# Refining a minibinder against an ImmA/IrrE family metallo-endopeptidase

The surface this minibinder covers is mostly helical, a patch of aromatic and aliphatic side chains with charged residues alongside. It belongs to an ImmA/IrrE family metallo-endopeptidase from the Terrabacteria group. All structures and outcomes here are computed predictions, not laboratory measurements.

Target sequence: MFGIVLQPASILEHMFDVEDFACSLGIKVVESSKARFGYFCRDTGTIVVPTGVPARLRRSMIAHELGHAVYGHTVSDAKSERQADEYAARLLITEKEYRRAETMFGQDVDTLAYELNVTPSLIIAWREQFSETRCQ

Starting binder: QKGRYKEIIKKMSPEEAIEKVAEKLEQLDRAIEILLEGAPENPEELIQIISKLIENFNEFVEEVKEVLQ

In silico complex, binder last:
Amino acid sequence: MFGIVLQPASILEHMFDVEDFACSLGIKVVESSKARFGYFCRDTGTIVVPTGVPARLRRSMIAHELGHAVYGHTVSDAKSERQADEYAARLLITEKEYRRAETMFGQDVDTLAYELNVTPSLIIAWREQFSETRCQ
Amino acid sequence: QKGRYKEIIKKMSPEEAIEKVAEKLEQLDRAIEILLEGAPENPEELIQIISKLIENFNEFVEEVKEVLQ
């Protein structure tokens, strides 16, 4: 019954609220005109994002920094950056949402990023984790 | 952070508030699943994170109950 009665605008109603999620963990989100990229300051429990970035980028930045926070990353290396991207992609994009978007709009990364309201890097991260391309 | 949802909930219809409870429960379930699949190294920190998420959800539900009565 539930799956049959989905409304055309249901995608927007299921969008994950990253700022509320940060707040539930005691993490503040602030904007800074001096920041050139997002970062997490563990000493203050604060995610800092640049002012003036598009909502899609801001949302993706916050989710990425939440990955650093929940996994306790203390350095920014290739491994921790990949883990944070994978966390953000999974947090913001369910498999159902991804498959529906792919069916409706095709497989172009930039198109999917626009339709799923994330950055292209999170689409790439989503695909790599679920496709198991890491098998050598 | 007690009481942080009441002003937002007061702007919602009862149907919107109930829908939001269901949405937050789904988000909580997914957030915990993703966290566990990432294999965090410290179980005590993991339990504390999960506890904070659950506590926040319960606080939201309590505030909805107070506004809707």
């Amino acid at each position: 019954m539930f799956g049959i009665v989905l409304q055309p605008a249901s995608i927007l109603e299921h969008m994950f609220d990253v700022e509320d999620f940060a707040c539930s963990l005691g993490i503040k989100v602030v904007e800074s005109s001096k920041a050139r990229f997002g970062y997490f300051c563990r000493d203050t429990g604060t995610i800092v994002v640049p002012t003036g970035v598009p909502a899609r980028l801001r949302r993706s930045m916050i989710a990425h920094e939440l990955g650093h926070a929940v996994y306790g990353h203390t350095v920014s290396d290739a491994k921790s950056e990949r883990q944070a991207d994978e966390y953000a992609a999974r947090l913001l994009i369910t498999e159902k949402e991804y498959r529906r978007a792919e069916t409706m709009f095709g497989q172009d990364v930039d198109t999917l990023a626009y339709e799923l309201n994330v950055t292209p890097s999170l689409i790439i991260a989503w695909r790599e984790q679920f496709s198991e391309t890491r098998c050598q | 952070q007690k009481g942080r949802y009441k002003e937002i909930i007061k702007k919602m219809s009862p149907e919107e508030a109930i829908e939001k409870v269901a949405e937050k429960l789904e988000q909580l379930d997914r957030a915990i699943e993703i966290l566990l699949e990432g294999a965090p190294e410290n179980p005590e920190e993991l339990i504390q994170i999960i506890s904070k998420l659950i506590e926040n959800f319960n606080e939201f539900v309590e505030e909805v109950k107070e506004v809707l009565q």

The binder's second helix lies against target Phe16, Phe21, Val70, Tyr71 and Tyr87, with salt bridges to Asp20 and Arg90. Its third helix covers target Ser24 and Leu25, and its first reaches Asp20 and Cys23. Each candidate is built from and compared with the current lead, initially this starting binder.

## Q27A/I49L

Q27A/I49L is predicted to weaken binding sharply. In the current lead, binder Gln27 rests against target Phe16, and binder Ile49 against target Val70. Alanine removes most of the first side chain, while leucine moves the branch point of the second. The candidate cannot be placed reliably, and either change could be responsible.

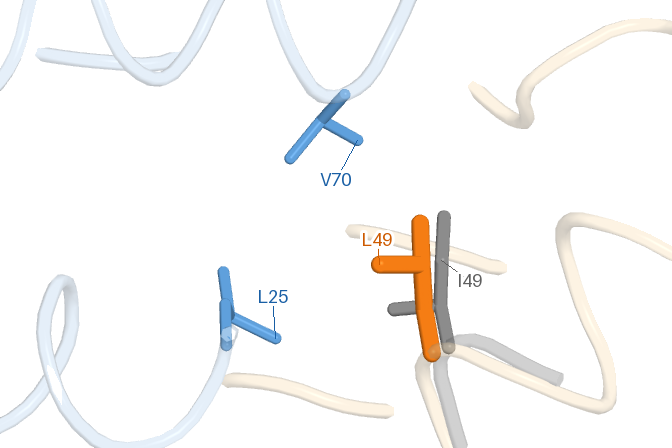
I49L near target Leu25 and Val70, with the old side chain gray, the new one orange and target residues blue. These views use one predicted model apiece and draw its polar contacts as dashes; a bond that most other predictions lack is treated as absent in the text.

## Y5F/E37F

Y5F/E37F is predicted to be very harmful. Binder Tyr5 loses the hydroxyl suited to its hydrogen bond with target Asp20, and binder Glu37 loses the charge that pairs with target Arg90. No dependable complex emerges, perhaps because phenylalanine can reproduce neither polar interaction.

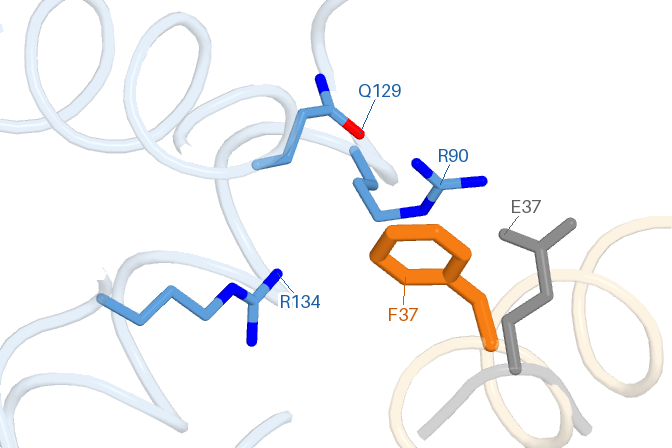
E37F with target Arg90, Gln129 and Arg134.

## I34P/L35F

A large loss of binding is predicted for I34P/L35F. Binder Ile34 lies against target Tyr87 and Arg90, and binder Leu35 against target Val70 and Tyr71. Proline may distort the second helix, and phenylalanine may crowd its neighbours, but the candidate's placement is too uncertain to tell.

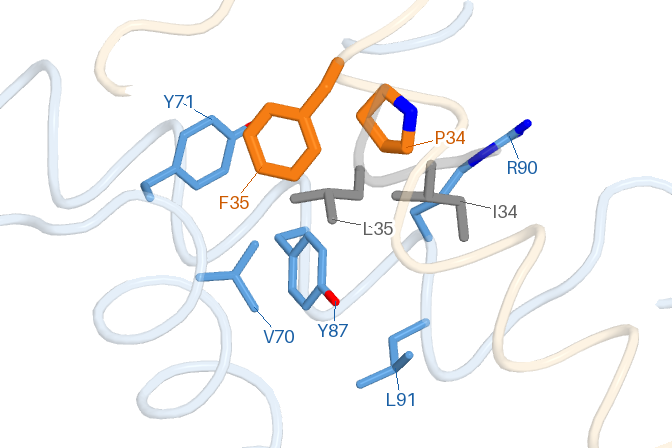
I34P/L35F with target Val70, Tyr71, Tyr87, Arg90 and Leu91.

## L35I/K52I

L35I/K52I is predicted to be strongly harmful. Isoleucine branches closer to the backbone than binder Leu35 and may fit target Val70 and Tyr71 less well. Binder Lys52, on the third helix, only grazes target Ser24 and Leu25. The candidate has no trustworthy bound arrangement, and the two effects remain entangled.

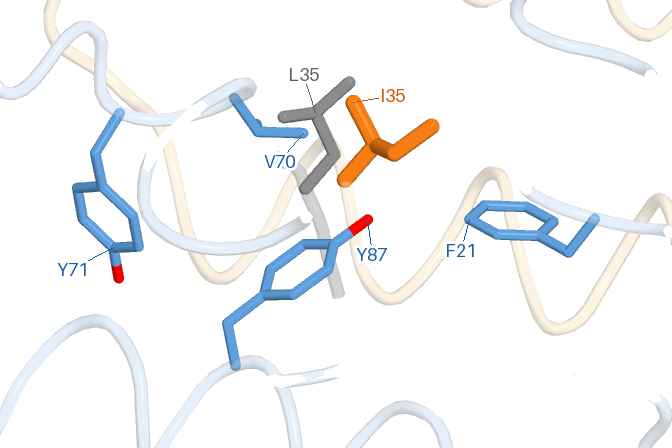
L35I among target Phe21, Val70, Tyr71 and Tyr87.

## I34M/E37I

With I34M/E37I, binding is predicted to weaken greatly. Flexible methionine replaces binder Ile34 beside target Tyr87 and Arg90, while isoleucine cannot keep binder Glu37's salt bridge to that arginine. Disturbing two partners of one target residue may be why no reliable complex appears.

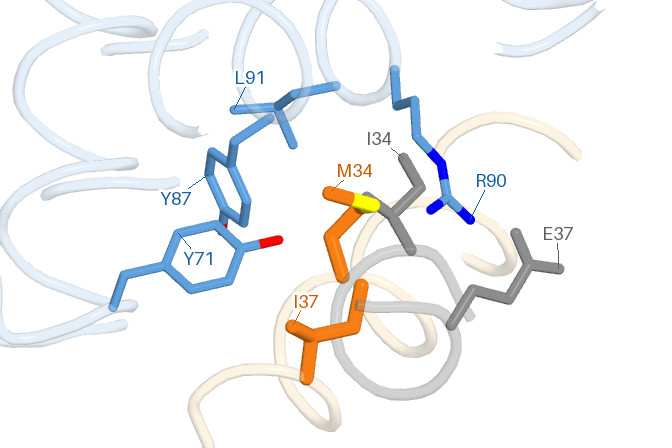
I34M/E37I with target Tyr71, Tyr87, Arg90 and Leu91.

## G38D/A39P

G38D/A39P is predicted to strengthen binding, and this candidate becomes the current lead. In the loop after the second helix, binder Gly38 only brushes target Tyr71 and Gln83. Its replacement, Asp38, makes a backbone hydrogen bond to Tyr71, despite sitting near the like charge of target Glu86. Binder Pro39 lightly touches Tyr71, whereas Ala39 has no lasting contact. Replacing glycine and adding proline both restrict a backbone, so the pair may steady the loop.

Elsewhere, binder Lys20 and Gln27 gain polar contacts with target Asp17, and binder Arg30 settles against target Leu91. Binder Arg4 and Tyr5 lose their salt bridge and hydrogen bond to target Asp20.

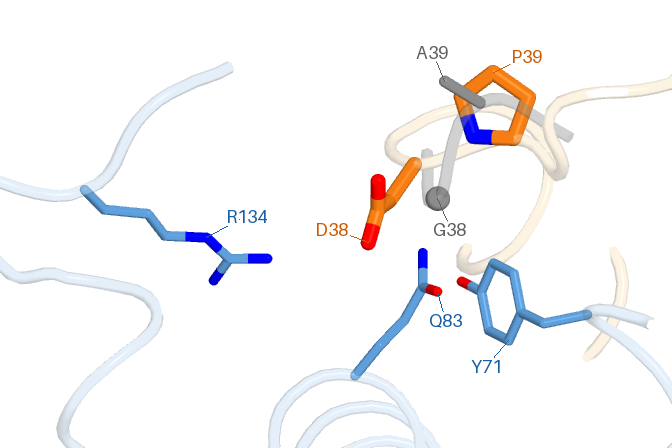
G38D/A39P with target Tyr71, Gln83 and Arg134.

## E23Q/K24N

E23Q/K24N is predicted to be harmful. Binder Lys24's salt bridge with target Asp20 becomes a hydrogen bond from Asn24, and Gln23 gives up a faint contact with target His14. The binder shifts: its Lys20 switches from target Asp17 to Asp20, its Gln27 loses the bond to Asp17, and its Leu35 leaves target Tyr87. A long, positive side chain at binder position 24 may help keep the second helix aligned.

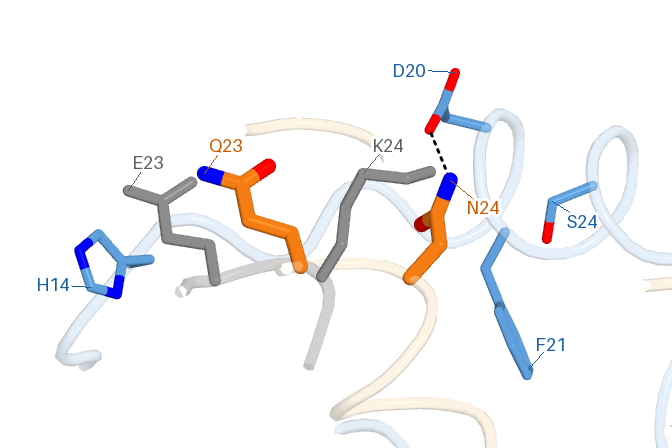
E23Q/K24N with target His14, Asp20, Phe21 and Ser24.

## Q27N/K52D

The prediction for Q27N/K52D is much weaker binding. Binder Asn27 still meets target Phe16 but lacks glutamine's hydrogen bond to the Asp17 backbone, plausibly because it is one carbon shorter. Binder Asp52 only skims target Ser24. The whole binder also moves, so the lost bond may be just part of the cause.

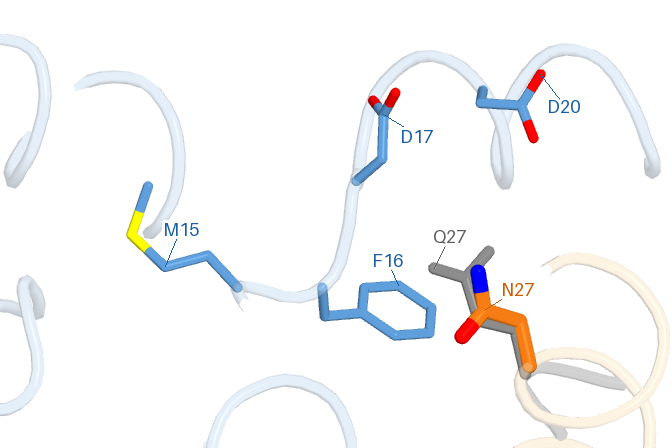
Q27N with target Met15, Phe16, Asp17 and Asp20.

## R30Y/I34D

R30Y/I34D is predicted to be severely harmful. Binder Arg30 hydrogen-bonds to the backbone of target Leu91, a role tyrosine may not fill. Aspartate puts a charge where binder Ile34 nestles against target Tyr87, Arg90 and Leu91, probably a costly place to shed water. The candidate's bound position is unresolved.

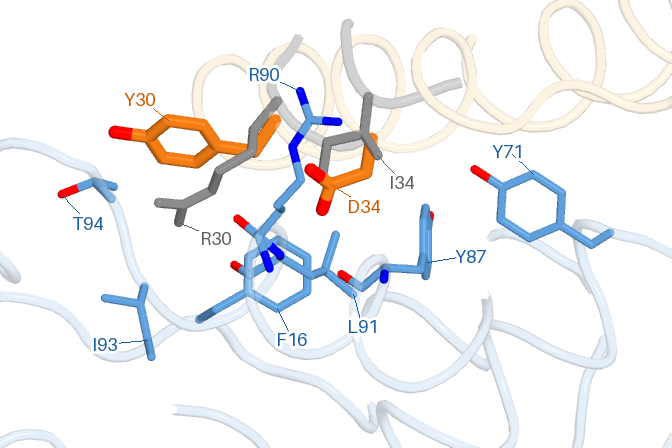
R30Y/I34D laid onto the current lead's pose, near target Tyr87, Arg90, Leu91 and Thr94.

## Q27L/R30L

Q27L/R30L is predicted to weaken binding substantially. Binder Gln27 and Arg30 hydrogen-bond to the target backbone at Asp17 and Leu91, respectively. Leucine side chains can make neither bond, which may explain the lack of a convincing complex.

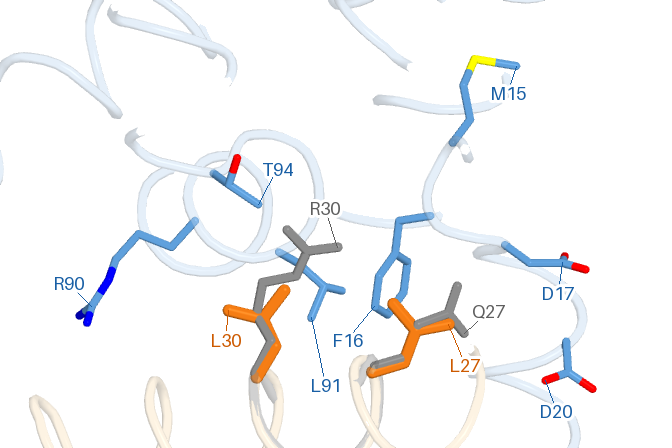
Q27L/R30L overlaid on the current lead's pose, near target Phe16, Asp17, Leu91 and Thr94.

## R4M/N56L

R4M/N56L is predicted to do considerable harm. Binder Arg4 has only a glancing contact with target Cys23, whereas binder Asn56 hydrogen-bonds to target Ser24. Losing that polar partner is a plausible cause, though the changes are untested separately and the candidate's placement is uncertain.

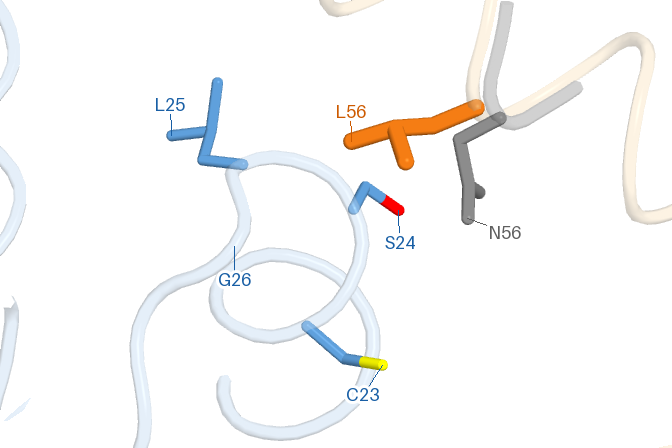
N56L superimposed on the current lead's pose, near target Cys23, Ser24, Leu25 and Gly26.

## L35A/E37K

Binding is predicted to weaken steeply with L35A/E37K. Alanine removes most of binder Leu35's bulk from target Val70, Tyr71 and Tyr87, and lysine reverses the charge facing target Arg90. Both look unfavourable, although there is no reliable structure to check.

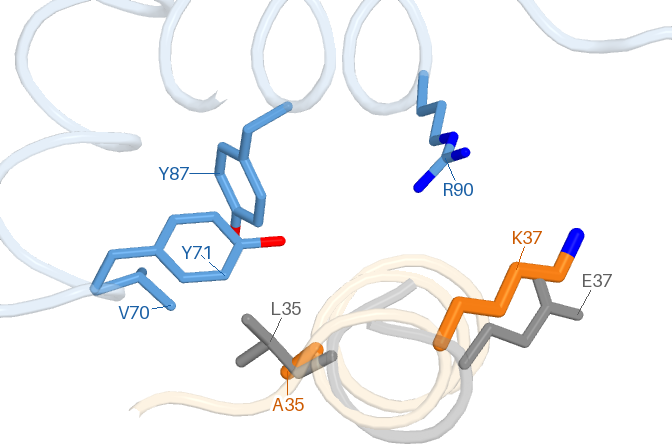
L35A/E37K with target Val70, Tyr71, Tyr87 and Arg90.

## E19R/D38E

E19R/D38E is predicted to be harmless but brings no gain, so the current lead stays. Binder position 19 loses only a marginal contact with target His14. Binder Glu38 keeps both the backbone hydrogen bond to target Tyr71 and the like charge near Glu86, so its extra length appears to matter little.

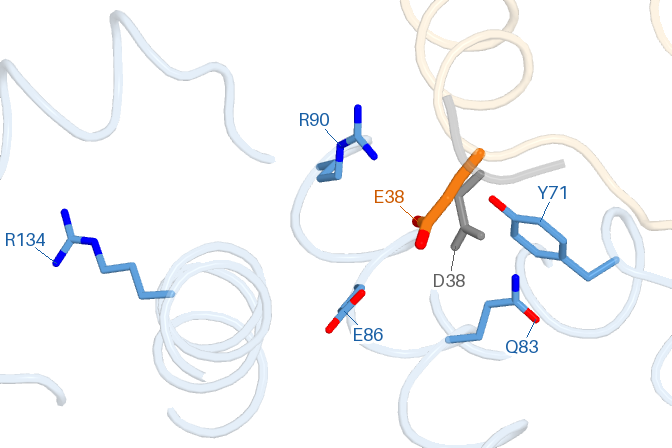
D38E with target Tyr71, Gln83, Glu86 and Arg90.

## I34N/E37R

I34N/E37R is predicted to be highly harmful. Binder Asn34 gains hydrogen bonds to target Arg90 and the Tyr87 backbone but loses isoleucine's contact with Leu91. Binder Arg37 sets a positive charge beside Arg90 in place of a salt bridge. The binder's first helix regains its bonds to target Asp20, while its second loses those to Asp17. The new bonds apparently cannot offset these losses and the repulsion.

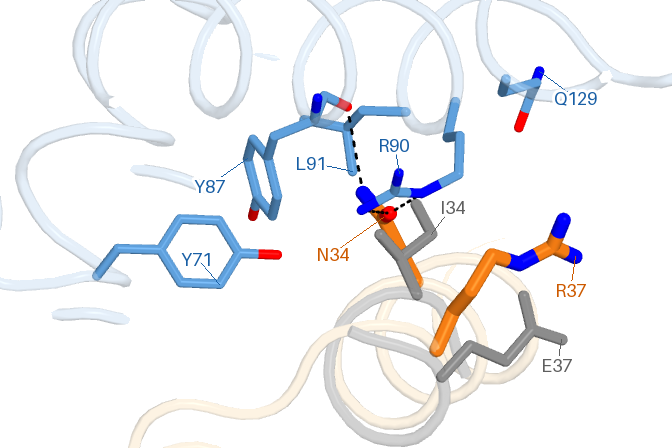
I34N/E37R with target Tyr71, Tyr87, Arg90 and Leu91.

## I49T/N56D

I49T/N56D is predicted to be helpful, and both third-helix changes join the current lead. Binder Thr49 still rests on target Val70, and binder Asp56 keeps the hydrogen bond to target Ser24. Binder Glu45 gains contact with target Gly72, while binder Lys20 loses its salt bridge and Arg30 its packing against target Leu91.

Threonine preserves isoleucine's branching near the backbone, and aspartate may accept serine's hydrogen bond more strongly than asparagine does. Still, the contacts do not clearly explain the gain, and neither change can take sole credit.

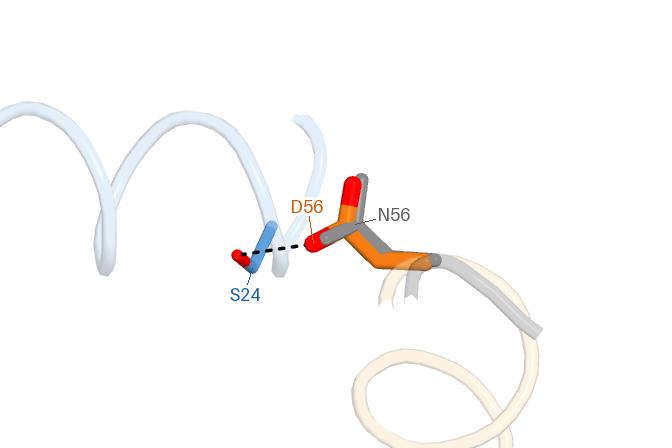
N56D beside target Ser24.

## E15H/D38R

E15H/D38R is predicted to leave binding about the same and is not kept. Binder position 15 loses a slight contact with target Phe2. Binder Arg38 retains the backbone bond to target Tyr71 and forms a salt bridge with Glu86, but also approaches the target's positive Arg90. With both charges nearby, attraction and repulsion may cancel.

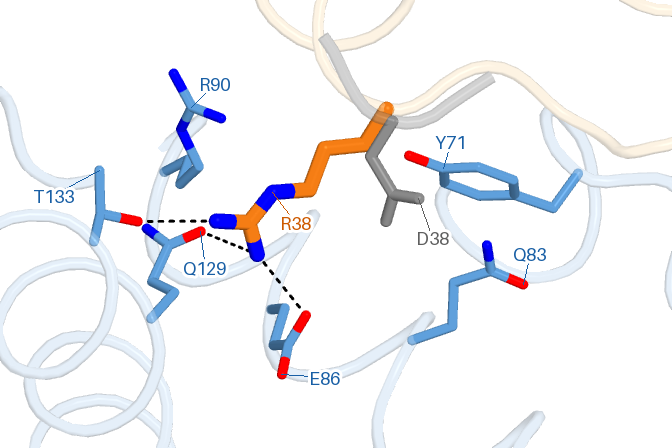
D38R with target Tyr71, Gln83, Glu86 and Arg90.

## E23Q/K24R

E23Q/K24R is predicted to be harmless, without displacing the current lead. Binder Arg24 preserves the salt bridge to target Asp20, which binder Lys20 now joins, while binder Asp56 loses its hydrogen bond to target Ser24. Since E23Q is tolerated here, K24N is the likelier cause of the earlier loss with E23Q/K24N, although the two candidates start from different leads.

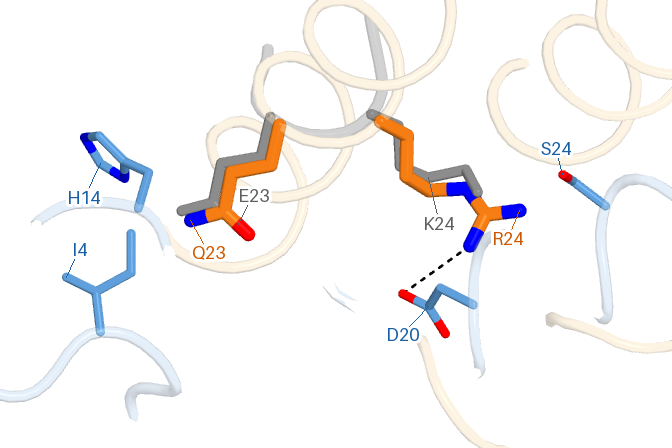
E23Q/K24R with target Ile4, His14, Asp20 and Ser24.

## The resulting design: G38D/A39P/I49T/N56D

The best design overall carries G38D/A39P/I49T/N56D. It is predicted to bind far better than the starting binder, and its interface is modelled with confidence.

Final binder: QKGRYKEIIKKMSPEEAIEKVAEKLEQLDRAIEILLEDPPENPEELIQTISKLIEDFNEFVEEVKEVLQ

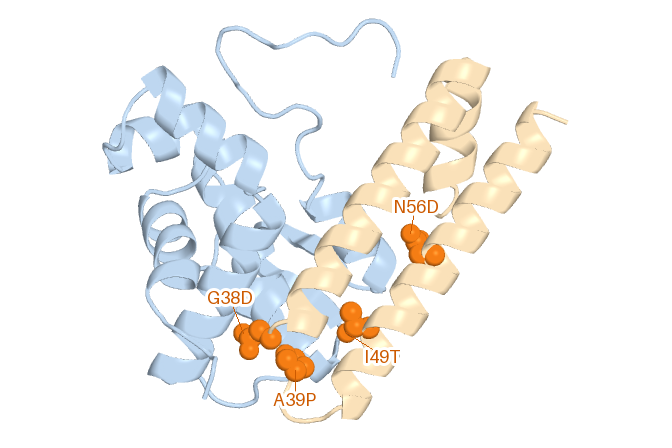
The final complex, with the target pale blue, the binder pale orange and side chains that differ from the start as orange spheres.

## What this target wants from a binder

The predictions favor a hydrophobic centre: binder Ala31 and Leu53 on target Phe21, binder Ile34 on target Tyr87 and Leu91, and binder Leu35 on target Val70, Tyr71 and Tyr87. Around it, they favor lysine or arginine at binder position 24 for target Asp20, and binder Glu37 for target Arg90. Binder Gln27 and Arg30 supply long polar side chains that reach the target backbone.

In the binder's loop, Asp38 with Pro39 is favored, though glutamate and arginine also serve at position 38, consistent with a bond to target Tyr71 made through the backbone. On the third helix, the preferred pair is the small, branched Thr49 against target Val70 and the polar Asp56 against target Ser24.

The predictions argue against removing the charges at binder positions 24 and 37, making positions 27, 30 or 56 hydrophobic, or reshaping Ile34 and Leu35. Because every candidate pairs its changes, these preferences for individual positions remain inferences.